# Minibinder design against tRNA-specific adenosine deaminase 2

The target is tRNA-specific adenosine deaminase 2 from Pancrustacea.

Target sequence: MEKKEEFMEAAFEQAREALAAGEVPVGCVFVYRDKVIARGRNSVNETHNATRHAEMNCVDGTLVWCRERGEDHCAVFRNVSVYVTVEPCGMCADALGQLGVSDLVFGCSNDRFGGCGSVVDVPKLYGHQYAIEKGVRAGDAVHLLKEFYKGENPNAPTDKAKRKT

Starting binder: MEELYEYLDYLIEEAGESPGRELHEEAKAYAKENPDNKRLIKRYLKIVKEYYKKKPDEFVENAEEDFKKIEKLL

Structure prediction before any mutation:
Amino acid sequence: MEKKEEFMEAAFEQAREALAAGEVPVGCVFVYRDKVIARGRNSVNETHNATRHAEMNCVDGTLVWCRERGEDHCAVFRNVSVYVTVEPCGMCADALGQLGVSDLVFGCSNDRFGGCGSVVDVPKLYGHQYAIEKGVRAGDAVHLLKEFYKGENPNAPTDKAKRKT
Amino acid sequence: MEELYEYLDYLIEEAGESPGRELHEEAKAYAKENPDNKRLIKRYLKIVKEYYKKKPDEFVENAEEDFKKIEKLL
């Protein structure tokens, strides 16, 4: 069994927990020295950027992990691999690059806020060097998103997309 | 750092819906508090402008004026 498959499955476990909680099903894990050190999922029903919350919860979890062990968080982040079920938004793609993460693995594209090529390409914009592997179990990620939107998000306001003027 | 990320995530969502006049005053307050805030605002504004280029119809009519007001703080 490949380690990468385990890590991506751990990210999908987080996405399924979000779905069960009535949230947009996005999950993320941070991996350091072949261990998952932080897990995150979308945990708010008001966000248009569910991947941001999953990834930023992992950043927070990594900081806690480092503090509990006396590890230098700068050094740890530089050796972190990121697994997320949906393409990061542009802000998260830049945050990951500023932290200096080693690589990023993601599932399906993010057609609304995709920052790694679907809408904008922040790694290219800022010259971030982390390796990107995309499309990993993309069909599974799409399936979860379709299940969520088929059921109508029970926690989201019905009119949040209509605040334009 | 987390507060600034929350603020700038708010800016990208508001730039897509309604940047409004509050964006200018909030960016000014953030820029005054810490020199690093100006650097991060500059980075994220550059990203917001890339979204605007790709999806201008998702931004309010006066978005470019708001970008210019924020730029004058930097």

All structures and binding effects described here were predicted by computation, and none was measured in a laboratory.

## Helix 3 along the target's Asp94 and Val120

Step 1 introduced E13L and R43L, and predicted binding was greatly reduced. The binder's Arg43, on helix 3, had formed a salt bridge with target Asp94, lain against Gln98 and Tyr126, and made a backbone hydrogen bond to Tyr126. Glu13, on helix 1, had no lasting contact. The variant could not be placed reliably, plausibly because leucine cannot pair with Asp94.

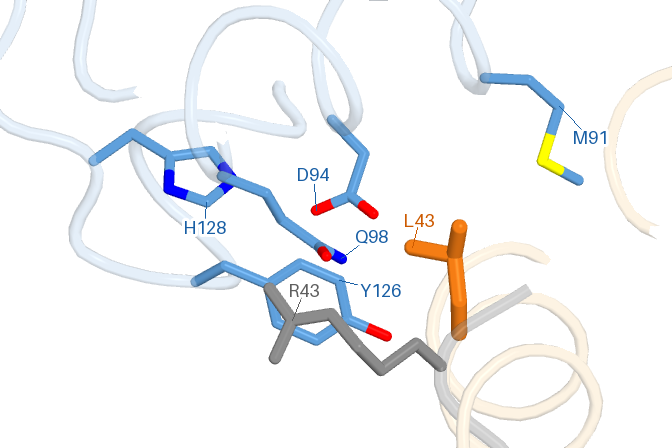
R43L near target Asp94, Gln98 and Tyr126, with the old side chain gray, the new one orange and target residues blue. Here and below, any dashes link polar atoms that lie close in one sampled model; the discussion ignores those that don't recur across predictions.

In step 2, E50M with Y51F was predicted to be very harmful. On helix 3, Glu50 had rested against target Val120 and Leu125, while Tyr51 had nestled among Gly90, Phe113, Val119 and Val120, hydrogen bonding to the Gly90 and Phe113 backbone. Phenylalanine lacks the hydroxyl for such bonds, but no dependable complex emerged to separate the two effects.

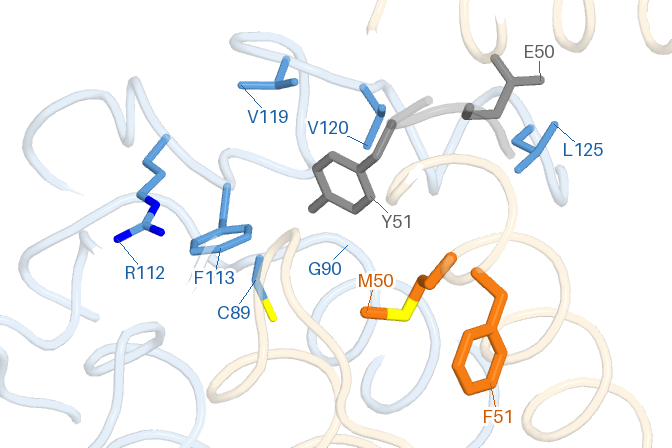
Y51F and E50M overlaid on the parent's pose, near target Gly90, Phe113, Val120 and Leu125.

Step 3 combined E2I, Y5D and E50R, and predicted binding again fell sharply, leaving the pose uncertain. Only Glu50 had held the target, so its charge reversal was one suspect. The helix 1 mutations could also have disturbed the binder's own fold.

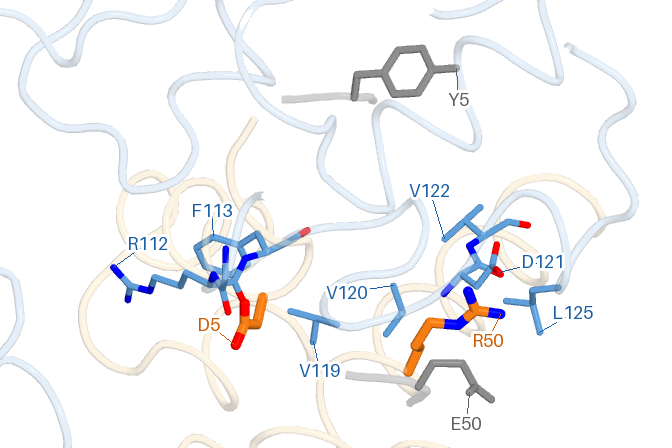
E50R and Y5D overlaid on the parent's pose, with target Val119, Val120 and Leu125.

## The target's Asn49–His53 loop and Asp94

With E26Q, Y44F and D66I, step 4 improved predicted binding and became the parent sequence. The pose shifted. On helix 2, Glu26 had made no stable contact, whereas Gln26 hydrogen bonded to target His53 and the Ala50 backbone and lay against Ala50 and Met91. An amide can donate to a backbone carbonyl, which a carboxylate cannot, making this the likeliest source of the gain. Phe44, on helix 3, kept its contact with target Met91, and position 66, on helix 4, stayed clear.

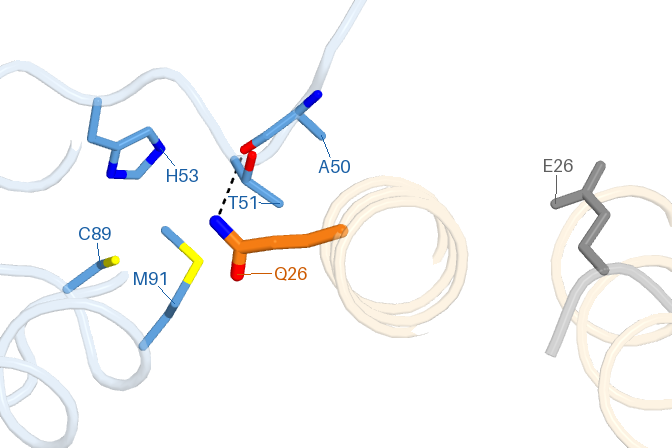
E26Q near target Ala50, His53 and Met91, with the old binder overlaid on the new pose.

Step 5, E33R with R43F, greatly reduced predicted binding. On helix 2, Glu33 had hydrogen bonded to target Asn49 and Thr51 and formed a salt bridge with Arg52. Arg33 reached target Asp60 but brought a like charge close to Arg52. Phe43 kept Tyr126 while losing Asp94 and Gln98, and the binder's Tyr30 left Thr51 and Met91. A new contact from binder Pro19 to Phe113 evidently did not compensate.

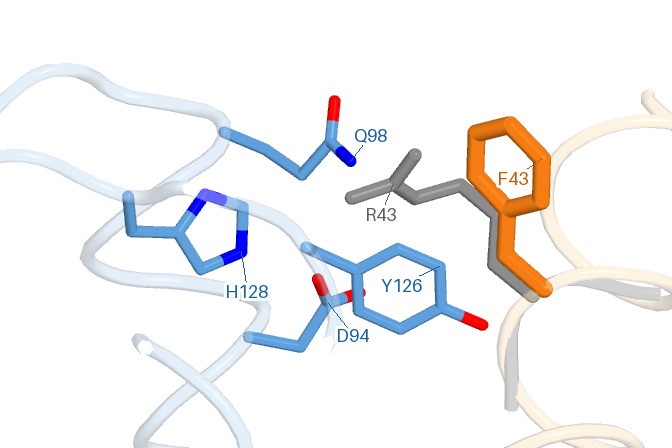
R43F beside target Asp94, Gln98 and Tyr126.

The mutations of step 6, E22D, E25R and R43I, were predicted to be strongly harmful and gave no trustworthy pose. On helix 2, Glu22 had leaned on target Phe113 and Glu25 had grazed Ala50. Isoleucine at 43 again removed the partner for Asp94, a probable contributor.

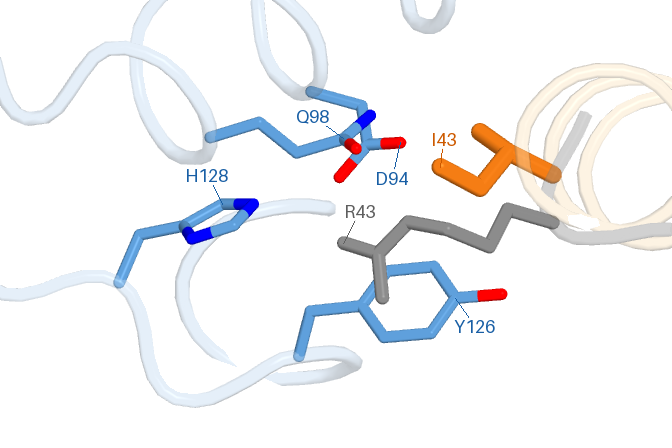
R43I overlaid on the parent's pose, near target Asp94, Gln98 and Tyr126.

Step 7 made Q26E and E33L, and predicted binding was reduced. Glu26 retained only target Met91, and Leu33 only Thr51, so both lost their polar bonds to the loop. The binder's Tyr30 also slipped off Thr51, and Tyr51 stopped packing against Gly90. This suggested that the loop favored polar partners over contact alone.

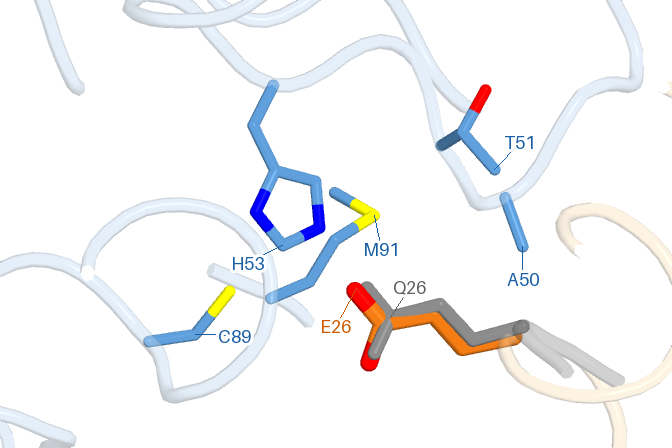
Q26E beside target Ala50, His53 and Met91.

## Around the target's Phe113 and Val119

In step 8, P19I and K55H were predicted to be helpful, and both entered the parent sequence. Pro19, on helix 2, had only brushed target Arg112 and Phe113, while Ile19 settled against Phe113. In the loop after helix 3, His55 gave up the lysine's hydrogen bond to the target's Asp111 backbone and just skimmed Val119. Better hydrophobic cover of the aromatic ring may have outweighed that loss.

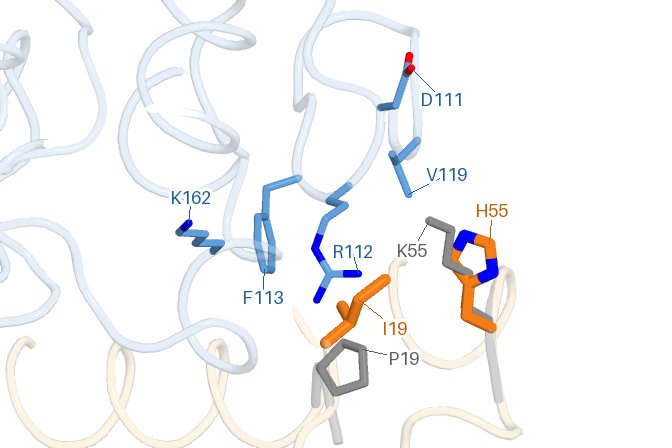
P19I and K55H near target Asp111, Arg112, Phe113 and Val119.

Predicted binding was reduced in step 9 by L23A and K54R. Arg54, on helix 3, kept its contact with target Val119 and added a hydrogen bond to that residue's backbone. Ala23, on helix 2, still met Phe113, and binder Tyr51 lost its packing against Gly90. Alanine's smaller nonpolar surface may have cost more than the new bond returned.

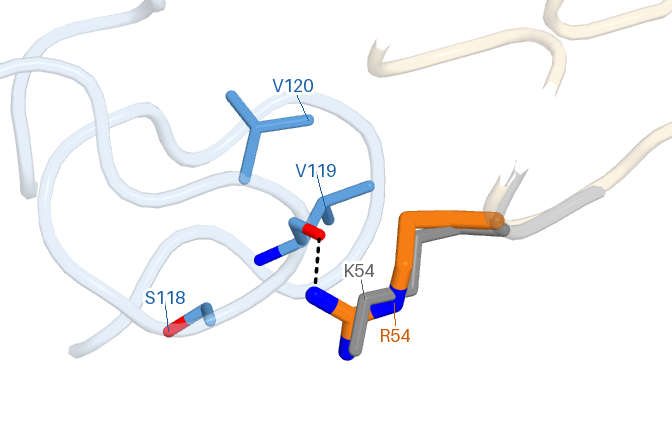
K54R beside target Ser118, Val119 and Val120.

Step 10 paired A29K with I47T, and predicted binding dropped steeply, with no reliable placement. Ile47, on helix 3, had sat among target Gly90, Asp94, Val122 and Tyr126, a largely nonpolar site that the smaller, polar threonine would probably fill poorly. Ala29, on helix 2, had lain at the edge of target Asn49, Ala50 and Thr51, where lysine might not fit.

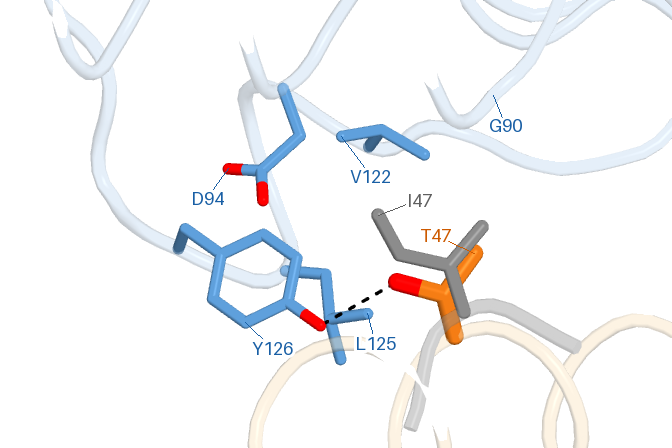
I47T among target Gly90, Asp94, Val122 and Tyr126.

S18Q and Y51A, in step 11, were predicted to be very harmful. Ala51 lost the hydrogen bonds to target Gly90 and Phe113 and hardly reached Val119 and Val120. Binder Gln26 also lost its hydrogen bonds, as did Glu33 with Thr51, suggesting that the tyrosine had helped seat the whole binder. Loop residue Gln18 stayed peripheral, near target Arg112 and Phe113.

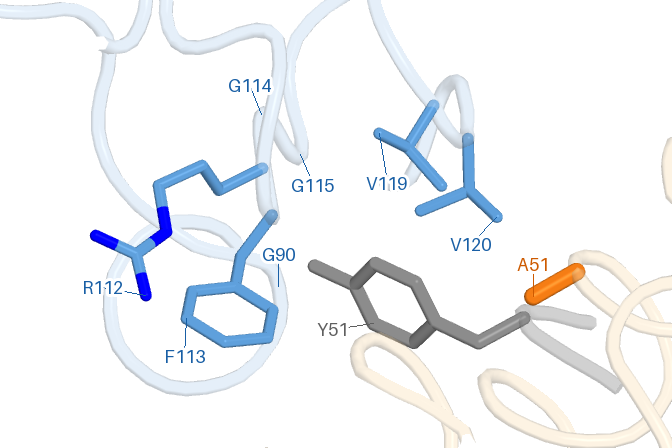
Y51A near target Gly90, Phe113, Val119 and Val120.

Step 12 tried L40F and E50D, which greatly reduced predicted binding and left the pose unresolved. Leu40, on helix 3, had scarcely met target Gln98, and a ring there might have caused crowding. Aspartate at 50 kept the charge but offered less reach toward Val120 and Leu125. Since long side chains there had also accompanied losses, length alone seemed an incomplete explanation.

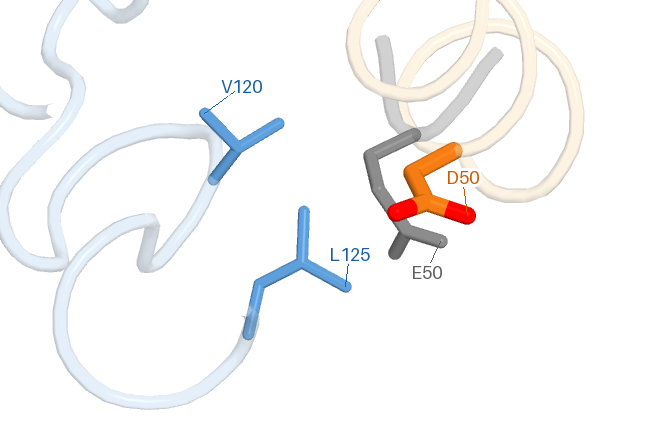
E50D overlaid on the parent's pose, beside target Val120 and Leu125.

Step 13 brought G20M and P35K; predicted binding improved, and both were carried into the parent sequence. Met20, on helix 2, lightly touched target Phe113, which glycine had not. Loop position 35 stayed off the target, and binder Tyr51 lost its packing against Gly90. These contacts did not explain the gain, though replacing a helical glycine may have steadied the fold.

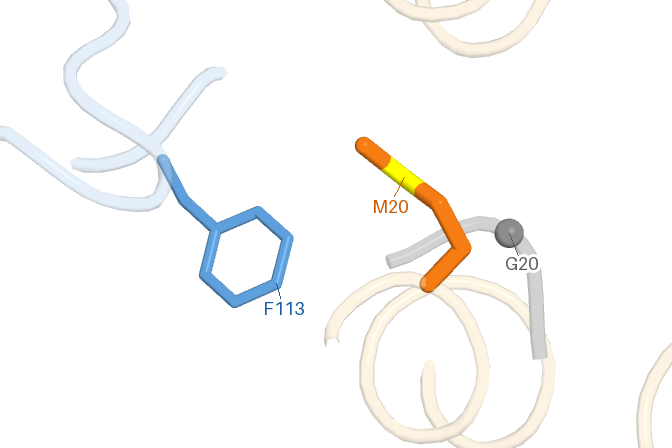
G20M near target Phe113.

## The target's Met91 and neighboring loops

In step 14, L40A and F44Y reduced predicted binding. Ala40 lost the faint contact with target Gln98, and Tyr44 lay on Met91 as phenylalanine had. Binder Gln26 lost its hydrogen bond to His53. The restored hydroxyl may have suited this nonpolar spot less well, though the smaller residue at 40 could also have been responsible.

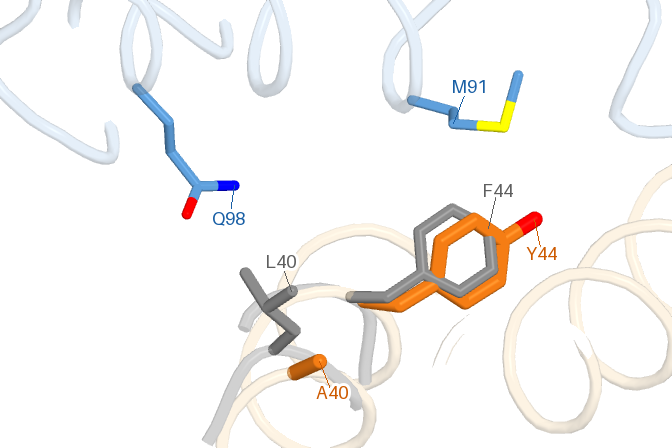
F44Y and L40A near target Met91 and Gln98.

I19Y and E22L, in step 15, were predicted to be harmless but brought no clear gain, so the parent sequence stayed. Tyr19 lay against target Arg112 and Phe113, as Ile19 by then did, and Leu22 kept the contact with Phe113. This edge seemed to accept more than one kind of side chain.

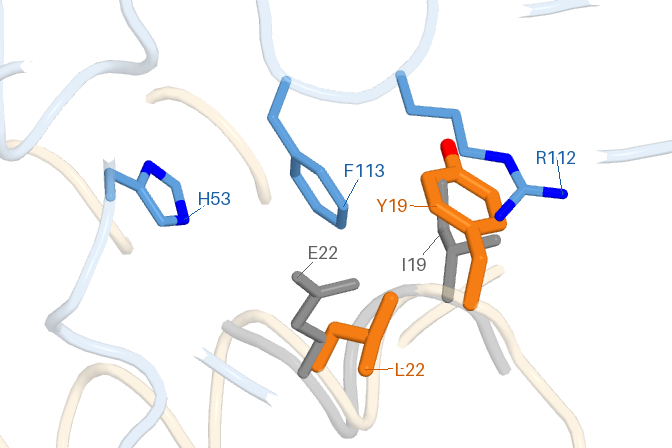
I19Y and E22L near target Arg112 and Phe113.

Step 16 combined E17G, E22W and R43A, and predicted binding was greatly reduced, with no credible complex. Loop residue Glu17 had only skimmed target Ala161 and Lys162. Tryptophan may have been too bulky beside Phe113, and alanine at 43 once more left Asp94 without its partner.

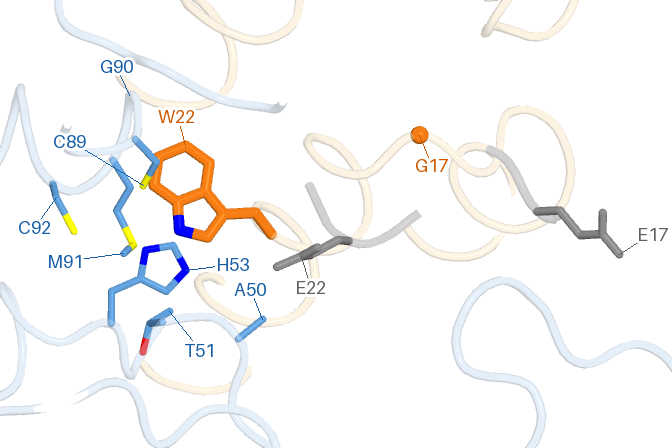
E22W and E17G overlaid on the parent's pose, with target Ala50, His53 and Met91.

Step 17, with E17M, Q26L and Y51I, was predicted to be strongly harmful. Met17 had no lasting contact. Leu26 lay against target Thr51, Met91 and Phe113 but lost the hydrogen bonds to Ala50 and His53. Ile51 kept Phe113, Val119 and Val120 but lost the backbone bonds. Nonpolar contact, even with binder Ala29 now against Ala50, apparently could not replace those bonds.

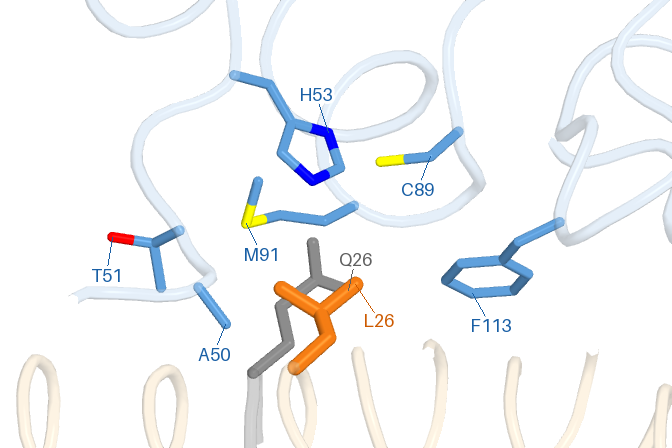
Q26L among target Ala50, Thr51, His53, Met91 and Phe113.

## What the target favors

The best design was that of step 13, carrying P19I, G20M, E26Q, P35K, Y44F, K55H and D66I. Its predicted binding was greatly improved over the start, and its interface was modelled with confidence.

Final binder: MEELYEYLDYLIEEAGESIMRELHEQAKAYAKENKDNKRLIKRFLKIVKEYYKKHPDEFVENAEEIFKKIEKLL

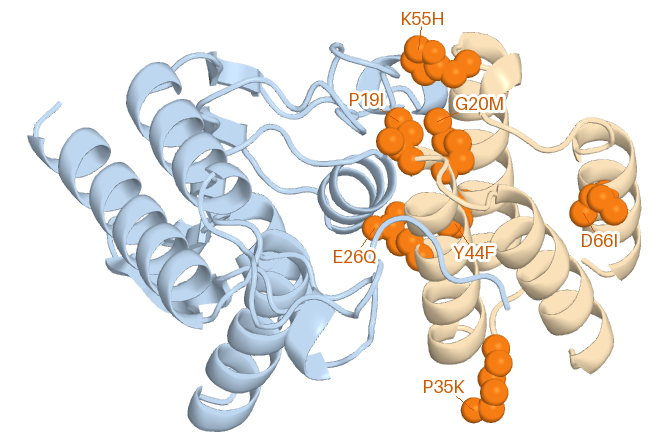
The final complex, with the target pale blue, the binder pale orange and side chains that differ from the start as orange spheres.

Every step changed several residues, so single-position preferences remain inferences. On helix 3, the predictions favor arginine at 43 for target Asp94, a hydrophobic isoleucine at 47 for Val122 and Tyr126, and tyrosine at 51, whose ring and hydroxyl suit the Gly90 and Phe113 site. Glu50 appears worth keeping, although its contacts do not explain why. Phe44 covers target Met91, while Lys46 and Lys54 lie along Leu125 and Val119, respectively.

On helix 2, they favor a neutral amide at 26 for target Ala50 and His53, and an acid at 33 for Asn49, Thr51 and Arg52, with Tyr30 against Thr51 and Met91. Sizeable hydrophobic residues at 19 and 23 suit target Phe113, and 19 and 22 allow some variation.

The predictions argue against trading the polar groups at 26, 33, 43 or 51 for purely nonpolar side chains, placing positive charge beside target Arg52, or shrinking the side chains at 23, 47 and 51.